# Antibody substitutions against a DsrE/DsrF family protein

The target is the intracellular sulfur oxidation DsrE/DsrF family protein from Alcaligenes.

Target sequence: MSTRVLLHAPTPDALERARSNARNLLKDIPDAQIRIIVNAQAVKTCIQGAEDECDTYTYLCPNTLRNQALQAPERFQTLGQGAITALVQLQAENWLYIRA

Starting antibody Fv, numbered sequentially along each chain: VH: QVQLVESGGGVVRPGRSLRLSCAASGFTFKWKAMNWVRQAPGKGLEWVAYISFNGRVKYYRDSVKGRFTISRDDSKNTLYLQMNSLRTEDTAVYYCARQDPPSIPPKQGENKRIVWGLGTTVTVSS VL: DIVMTQSPLSLSVTPGEPASISCRSSQSVYIFLGHELLDWYLQKPGHSPQLLIYLVSNRASGVPDRFSGSGSGTEYTLKISRVEAEDVGVYYCMQDDEFLLTFGQGTKLEIK

The predicted pose of the binder on its target:
Amino acid sequence: MSTRVLLHAPTPDALERARSNARNLLKDIPDAQIRIIVNAQAVKTCIQGAEDECDTYTYLCPNTLRNQALQAPERFQTLGQGAITALVQLQAENWLYIRA
Amino acid sequence: QVQLVESGGGVVRPGRSLRLSCAASGFTFKWKAMNWVRQAPGKGLEWVAYISFNGRVKYYRDSVKGRFTISRDDSKNTLYLQMNSLRTEDTAVYYCARQDPPSIPPKQGENKRIVWGLGTTVTVSS
Amino acid sequence: DIVMTQSPLSLSVTPGEPASISCRSSQSVYIFLGHELLDWYLQKPGHSPQLLIYLVSNRASGVPDRFSGSGSGTEYTLKISRVEAEDVGVYYCMQDDEFLLTFGQGTKLEIK
């Protein structure tokens, strides 16, 4: 079973730490399955910032997108439910939670 | 338009080598995990190899380990399969395939999980 | 390693009649956010595989509603309520664990 890790990024600073943590984790555990879960103030920063290699496994909170009238670029993945609900469900599916 | 076009197939004798290429267009290649999948004549689909988006994780089916090498060149939007020590059982159409993380929950009618190429034929015979 | 086993391997159907294809996995299929990553593909003669059913039961774009998928755990079924001539080809179930793609053997559907 591959190591499953959630990196939760609710702020712009947490987003940058989450990306750094993901890169470091992949150096140490190359087959880790990582999801960066972005909500709150970090969503707009994530969309409007430069493209990052981590974007391909980054999931954006749909409630925040809707409330701020934002659309996620195709490079990001979708959640059909709020980020907190998704985080709870994923932890029940044996994903380790780390608040970046 | 998303497109994957394989090349490099041919007819070779057992023990020889071939290098397959897959040219990608219409999407950001460097963000996508890629696969090779093959289909022997009259047989089913068989996964061959996987490479992660950043190239750091590679997996192979057991029957090709040590003989085949998957690689990618993101500057050329190209996926490769180096096939050494070819055997008659390697005869197949080889497809490259783009693999996306799932969109969860799925949207009605979403088609983006696996994108298939056109295929290139490899024949290994005496 | 997970093994996907389809039955039947061949199916000959009179046009307008239903068809059912089963897929059994040797272990539980990969789950993400409550969704099992089990898909169905159709490969028409001379073509690359095309997606029919996504995540057990979701029809891909352009797939007629006579196709439906169901199942959970280790048992999955693809049903065609009324087979048409255009449905000829080989049907595959596939599990995607985000690294490996594992296919069933395929079920060849032909018209009587």
């Amino acid at each position: 079973m591959s190591t499953r890790v959630l990196l939760h990024a609710p702020t712009p600073d947490a987003l940058e730490r989450a990306r750094s943590n993901a890169r470091n984790l992949l150096k140490d555990i190359p087959d880790a399955q990582i999801r960066i879960i972005v909500n709150a103030q970090a969503v707009k920063t994530c969309i409007q910032g430069a493209e990052d290699e981590c974007d391909t496994y980054t999931y954006l909170c749909p409630n925040t997108l809707r409330n701020q009238a934002l659309q996620a670029p195709e490079r990001f993945q979708t959640l059909g439910q709020g980020a907190i609900t998704a985080l709870v469900q994923l932890q029940a599916e044996n994903w380790l939670y780390i608040r970046a | 338009q998303v497109q994957l076009v394989e090349s490099g197939g041919g007819v070779v004798r057992p023990g020889r080598s071939l290098r397959l290429s897959c040219a990608a267009s219409g999407f950001t290649f460097k963000w996508k995990a890629m696969n090779w999948v093959r289909q022997a004549p009259g047989k089913g689909l068989e996964w061959v190899a996987y490479i992660s988006f950043n190239g750091r994780v590679k997996y192979y089916r057991d029957s090709v380990k040590g003989r085949f090498t998957i690689s990618r060149d993101d500057s050329k939007n190209t996926l490769y399969l180096q096939m050494n020590s070819l055997r008659t059982e390697d005869t197949a159409v080889y497809y490259c395939a783009r693999q996306d993380p799932p969109s969860i929950p799925p949207k009605q009618g979403e088609n983006k999980r696996i994108v298939w190429g056109l295929g290139t034929t490899v024949t290994v015979s005496s | 390693d997970i093994v996907m086993t389809q039955s039947p391997l061949s199916l000959s159907v009179t046009p307008g009649e239903p068809a059912s294809i089963s897929c059994r996995s040797s272990q539980s299929v990969y789950i993400f956010l409550g969704h099992e990553l089990l898909d169905w593909y159709l490969q028409k003669p001379g073509h690359s595989p095309q997606l029919l059913i996504y995540l057990v039961s979701n029809r891909a774009s352009g797939v007629p509603d006579r196709f439906s998928g169901s199942g959970s755990g280790t048992e999955y079924t693809l049903k065609i309520s009324r087979v048409e001539a255009e449905d000829v080809g080989v049907y595959y179930c596939m599990q995607d664990d985000e690294f490996l793609l594992t296919f069933g053997q395929g079920t060849k559907l032909e018209i009587k």

Every structure and every effect on binding described here is predicted by computation, not measured.

## CDR-H3 and CDR-L1

The first design, VH I104Q + VH P105M + VL L33R, alters both loops and is predicted to bind far more weakly than the start. Originally, VH I104 makes backbone hydrogen bonds with target T78 and G80, VH P105 rests on G80, and VL L33 lies against the target helix at A86, Q89 and L90. The variant cannot be placed reliably on the target. Arginine may fit that partly nonpolar helix poorly, but no single substitution can be blamed.

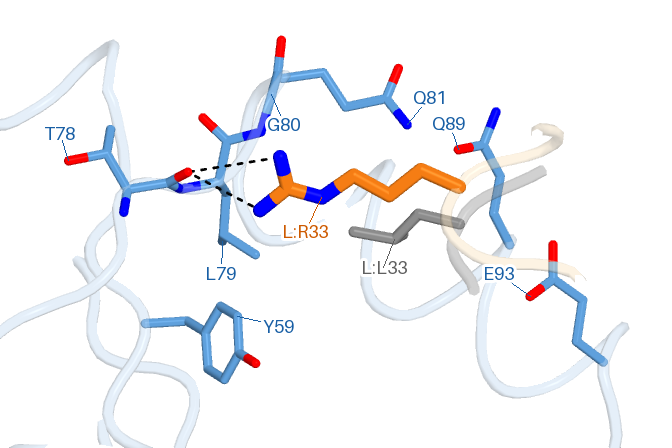
VL L33R near target Q89, E93 and the T78–Q81 loop, with the old side chain gray, the new one orange and target residues blue. Each close-up shows one of several predicted models, with close polar atoms joined by dashes; some don't hold up in repeat predictions, and the text doesn't count them.

VH P101S, in CDR-H3, is predicted to impair binding. Proline packs against target Q77, whereas serine only grazes it, and hydrogen bonds to target T78 and Q33 disappear elsewhere. A small polar side chain probably offers too little surface here.

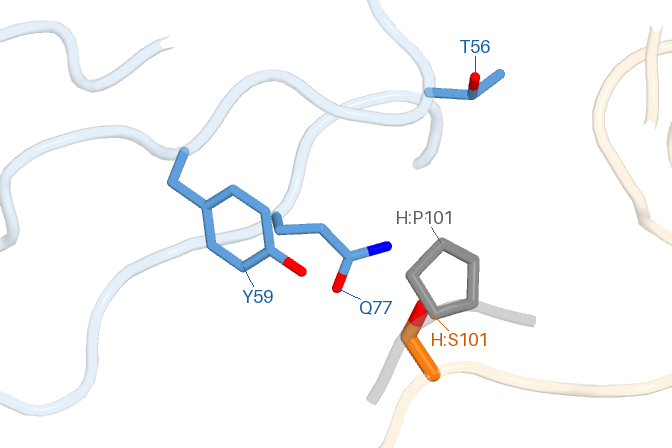
VH P101S beside target T56, Y59 and Q77.

In CDR-L1, VL Y30I is predicted to be very damaging. Tyrosine lies against target R4 and hydrogen-bonds to Q33, while isoleucine, having no polar group, merely packs against Q33. The antibody also shifts, pulling VH W31 off target D52 and E53. This polar patch seems a poor match for a purely aliphatic side chain.

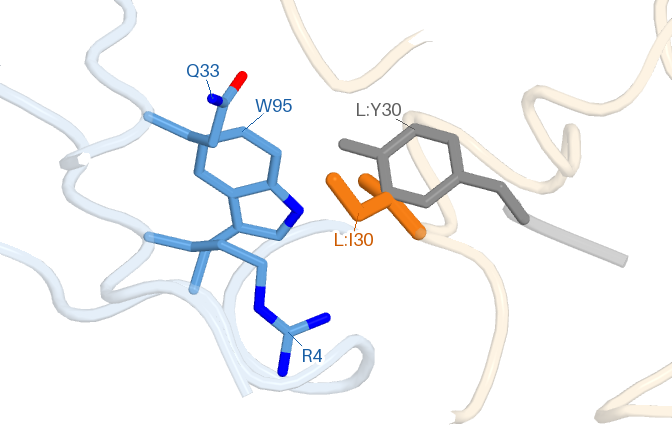
VL Y30I with target R4, Q33 and W95.

Across the same two loops, VH P101N + VL Y30I + VL I31P is predicted to bind more weakly than the start. VH N101 keeps the packing against target Q77 and adds a hydrogen bond to it. VL I30 touches target R4 but lacks the bond to Q33, and VL P31, like the isoleucine before it, hardly reaches the target. The antibody again shifts. The setback is smaller than with VL Y30I alone, though which companion softens it is unknown.

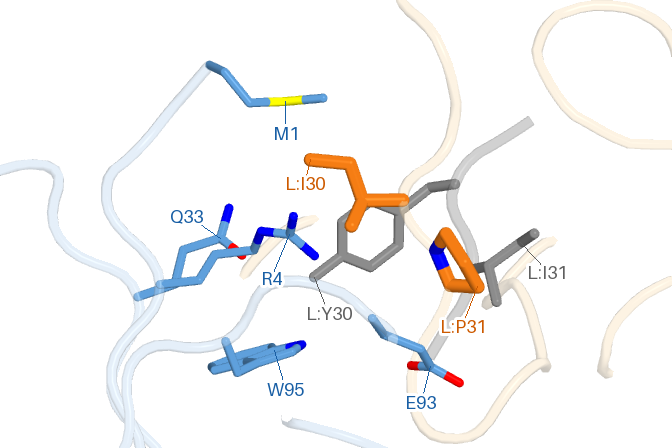
VL Y30I + VL I31P among target M1, R4, Q33, E93 and W95.

## CDR-L3 and the neighbouring loops

VH S103K + VH K107E + VL D97G, spanning CDR-H3 and CDR-L3, is predicted to be damaging. Both original VH residues brush target T78, and their replacements find no lasting partner. VL D97 hydrogen-bonds through its backbone to target Q33, but glycine loses that bond, perhaps because it loosens the loop. The three effects cannot be separated.

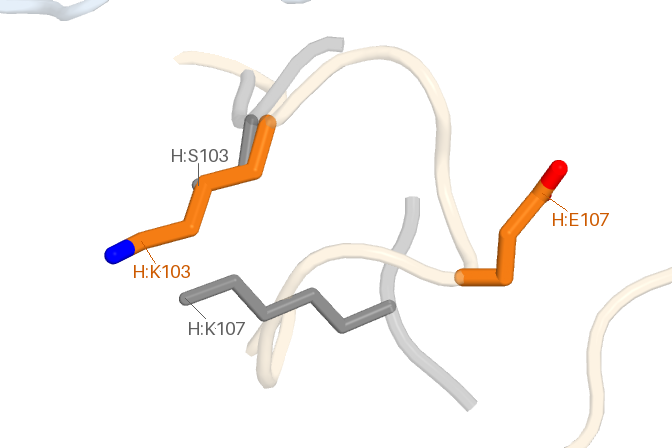
VH K107E + VH S103K, with the old binder overlaid on the new pose and no target residue near enough to draw.

With VL I31N, in CDR-L1, the antibody is predicted to bind much more weakly. Isoleucine only skims target E93, and the variant has no dependable pose, so the contacts do not explain the loss. One possibility is that the isoleucine helps shape the loop that presents VL F32 and L33.

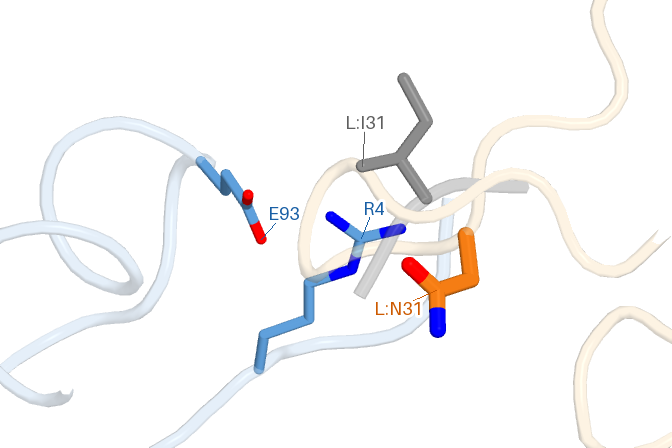
VL I31N, overlaid on the earlier design's pose, near target R4 and E93.

Further along that loop, VL G34R is predicted to impair binding. The backbone hydrogen bond to target E93 survives, but arginine adds no salt bridge to this glutamate. Several VH contacts rearrange without revealing a clear cause. Glycine may allow a backbone shape that arginine adopts less easily.

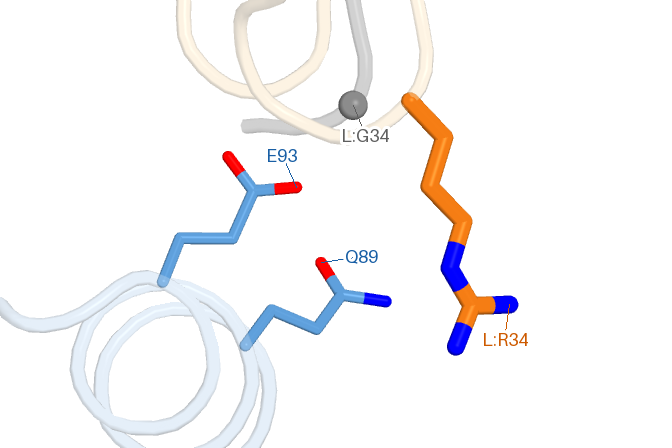
VL G34R next to target Q89 and E93.

## CDR-H3 and CDR-H1

VH S103R, in CDR-H3, gives a design predicted to bind more weakly than the start. Serine lightly touches target Q77 and T78, whereas arginine settles on nothing, and neighbouring VH I104 loses its backbone bond to T78. Lysine also found no partner here, which suggests that this spot has little use for a long, positive side chain.

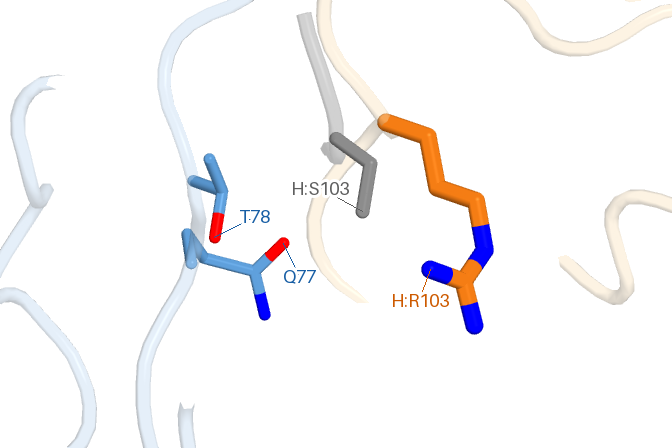
VH S103R beside target Q77 and T78.

VH P101Y, two residues earlier, is predicted to improve binding greatly. Where proline packs only against target Q77, tyrosine also reaches R35, T56 and Y57. Its broad ring probably fills space between these separate stretches of the target, consistent with the poor showing of serine. Elsewhere, VH K30 and R56 gain salt bridges to target E51 and E53, respectively, although contacts with target D31 and the VH I104 bond to target T78 are lost. This becomes the best design so far, and VH Y101 is carried forward.

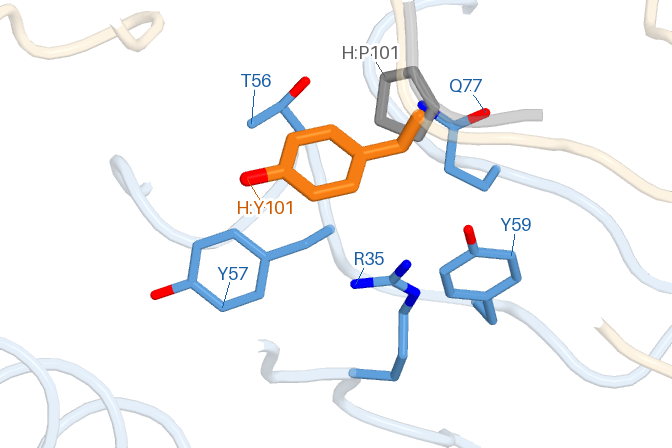
VH P101Y among target R35, T56, Y57, Y59 and Q77.

On that background, VH P105N in CDR-H3 is predicted to be tolerated, with no clear gain. Proline's contact with target G80 gives way to packing against T78 and a hydrogen bond to the backbone of L79. Meanwhile, VH I104 loses its backbone bond to target G80, so gains and losses may cancel. The substitution is not kept.

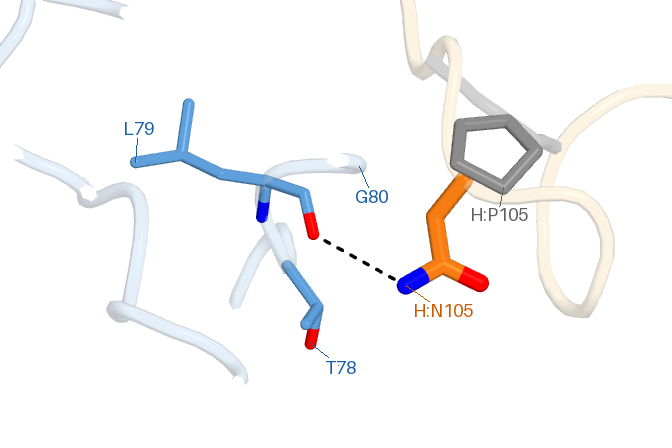
VH P105N along target T78, L79 and G80.

VH Y101G is predicted to impair binding severely. Glycine has no side chain to replace the ring's packing against target R35, T56, Y57 and Q77, and VH K107 also loses its hydrogen bonds to the target backbone. The result supports the inference that this CDR-H3 position needs enough bulk to span the site.

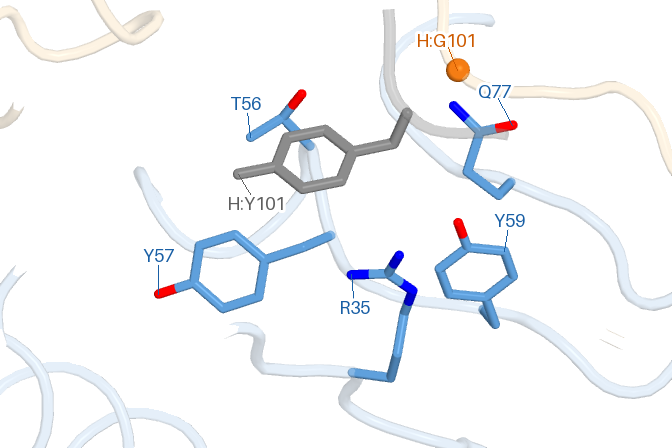
VH Y101G with target R35, T56, Y57, Y59 and Q77.

Changing CDR-H1 and CDR-H3 together, VH W31F + VH I104T + VH P105N is predicted to bind more tightly. VH F31 retains tryptophan's packing against target E51, D52, E53, D55, T56 and R75, so the smaller ring appears sufficient. VH T104 gives up the backbone bond to target G80, while VH N105 exchanges proline's G80 contact for packing against T78 and L79 and a bond to the L79 backbone. VH K32 also gains a salt bridge to target E74. Since VH P105N alone was neutral, the gain probably involves one or both of the others. All three are carried forward in the best design so far.

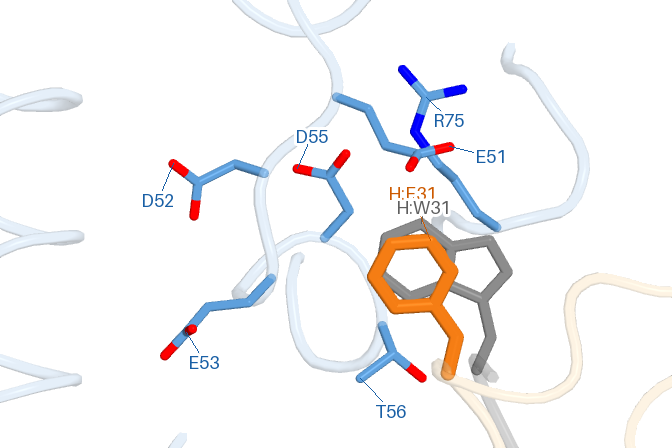
VH W31F against target E51, D52, E53, D55, T56 and R75.

Back in CDR-H3, VH Y101H is predicted to leave binding about the same. Histidine loses tyrosine's contact with target R35 but still packs against T56, Y57 and Q77, and it hydrogen-bonds to both the side chain and backbone of T56. These bonds may compensate for the smaller ring. Tyrosine stays.

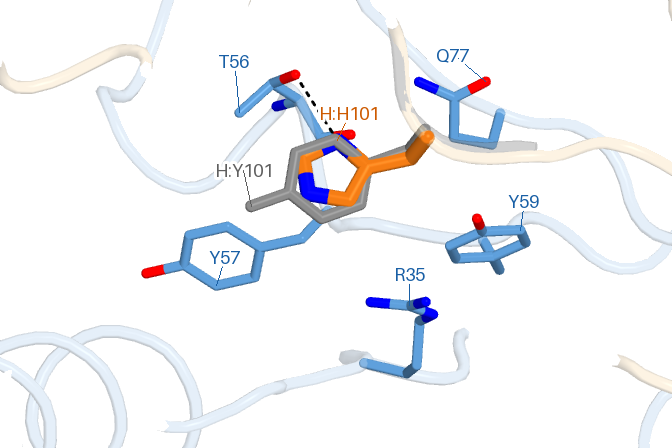
VH Y101H amid target R35, T56, Y57, Y59 and Q77.

VH N105S, in the same loop, is predicted to be tolerated without improving binding. Serine keeps the contact with target T78 but loses asparagine's packing and hydrogen bond at L79. Those interactions apparently add little, perhaps because an exposed backbone can bond equally well to water. Asparagine is retained.

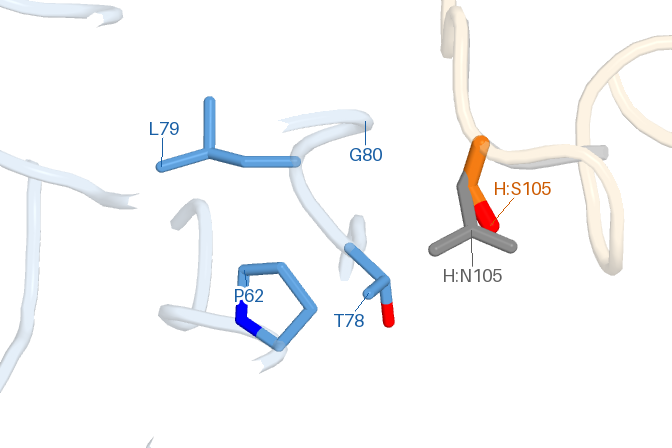
VH N105S near target P62, T78, L79 and G80.

## The loops facing target R4, T78 and E53

In CDR-L1, VL Y30D is predicted to be advantageous. In the best design so far, tyrosine makes only glancing contact with target R4, Q33, R35 and W95. Aspartate instead forms a salt bridge with R4, on a target strand. Charge pairing plausibly explains why it helps where isoleucine hurt, although the backgrounds differ. Elsewhere, VH R56 regains its salt bridge to target E53, and VL E98 loses one to target R35. VL D30 is carried forward.

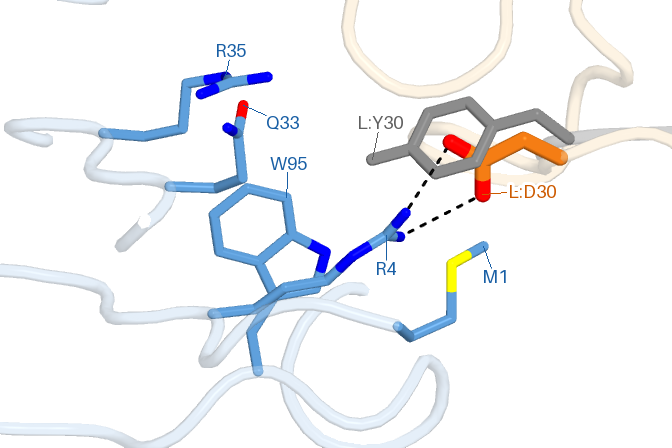
VL Y30D with target M1, R4, Q33, R35 and W95.

Repeated with VL D30 in place, VH N105S is predicted to bind about as tightly as the best design so far. Asparagine here touches target T78, L79 and G80 and bonds to the L79 backbone, while serine touches only T78. Extra contacts at this CDR-H3 position again seem to matter little, and serine is not adopted.

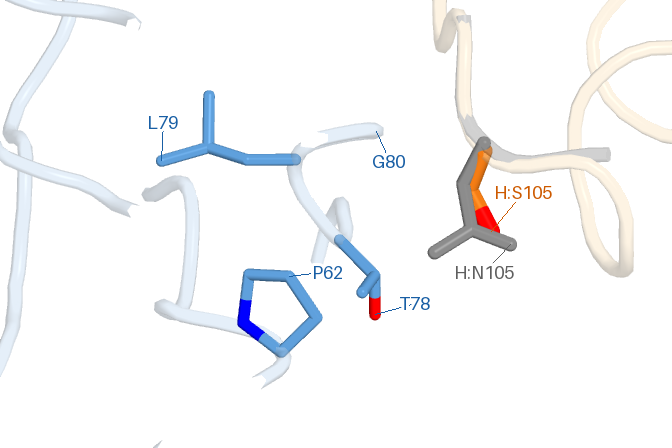
VH N105S beside target P62 and the T78–G80 segment.

VH R56Y, in CDR-H2, is predicted to be neutral. Arginine's salt bridge to target E53 is replaced by tyrosine's packing against target L26, and VH V57 gains contacts with target P30 and D31. The new packing may offset the lost charge pair. Arginine remains.

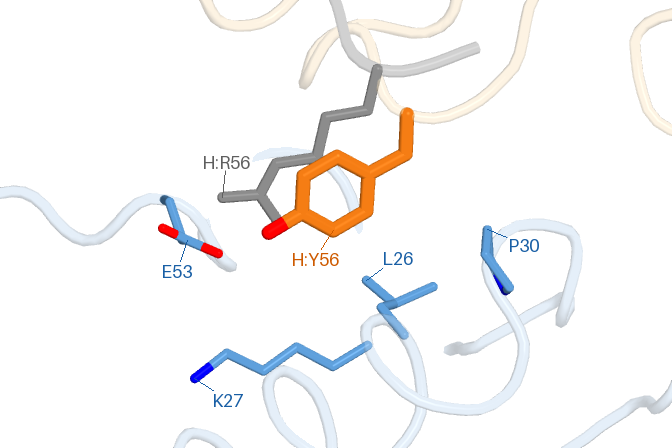
VH R56Y with target L26, K27, P30 and E53.

VH F31Y + VH Y101H + VL F32L, across CDR-H1, CDR-H3 and CDR-L1, is predicted to be highly damaging. VH Y31 gains a hydrogen bond to target E51 but stops packing against E51, D52 and D55. VH H101 makes the same contacts as when it was tolerated alone. VL F32 had nestled against target R35, Y59, L90 and W95, a site that leucine scarcely reaches. Lost packing at VH 31, VL 32 or both is the likely cause, but neither substitution is tested alone.

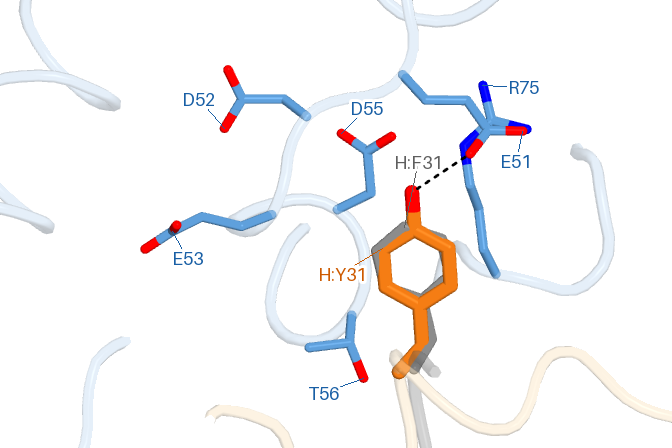
VH F31Y facing target E51, D52, E53, D55, T56 and R75.

## The whole interface

The best design overall carries VH W31F + VH P101Y + VH I104T + VH P105N + VL Y30D. It is predicted to bind far more tightly than the start, and its interface is modelled with confidence.

Final sequences: VH: QVQLVESGGGVVRPGRSLRLSCAASGFTFKFKAMNWVRQAPGKGLEWVAYISFNGRVKYYRDSVKGRFTISRDDSKNTLYLQMNSLRTEDTAVYYCARQDYPSTNPKQGENKRIVWGLGTTVTVSS VL: DIVMTQSPLSLSVTPGEPASISCRSSQSVDIFLGHELLDWYLQKPGHSPQLLIYLVSNRASGVPDRFSGSGSGTEYTLKISRVEAEDVGVYYCMQDDEFLLTFGQGTKLEIK

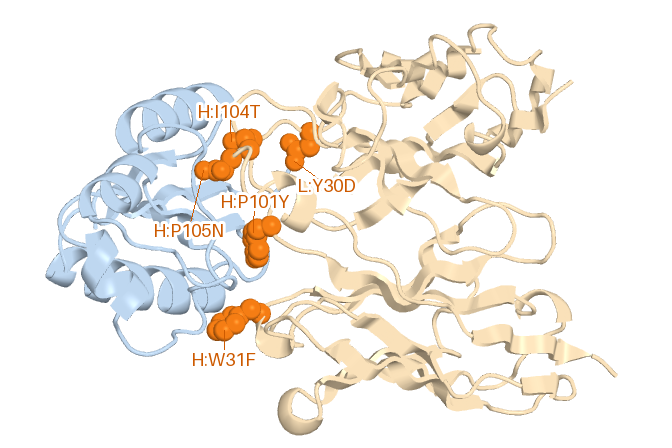
The whole final complex, with the target pale blue, the antibody pale orange and side chains that differ from the start as orange spheres.

The predictions most clearly favor an aromatic ring at VH 101, either tyrosine or histidine, against target T56, Y57 and Q77. They also favor aspartate at VL 30, opposite target R4. At VH 31, phenylalanine and tryptophan both cover the acidic target loop from E51 to T56, while VH K30, K32 and R56 pair with surrounding target glutamates. In CDR-L1, aromatic VL F32 and aliphatic VL L33 cover the patch around target L90, though their importance is inferred only from contacts and combined substitutions.

There is more freedom at VH 105, which accepts proline, asparagine or serine, and at VH 56, which accepts arginine or tyrosine. The predictions argue against glycine or serine at VH 101, isoleucine at VL 30, asparagine at VL 31, and arginine at VH 103 or VL 34. Overall, they favor rings where several target residues meet, and charged side chains where an opposite charge can actually be engaged.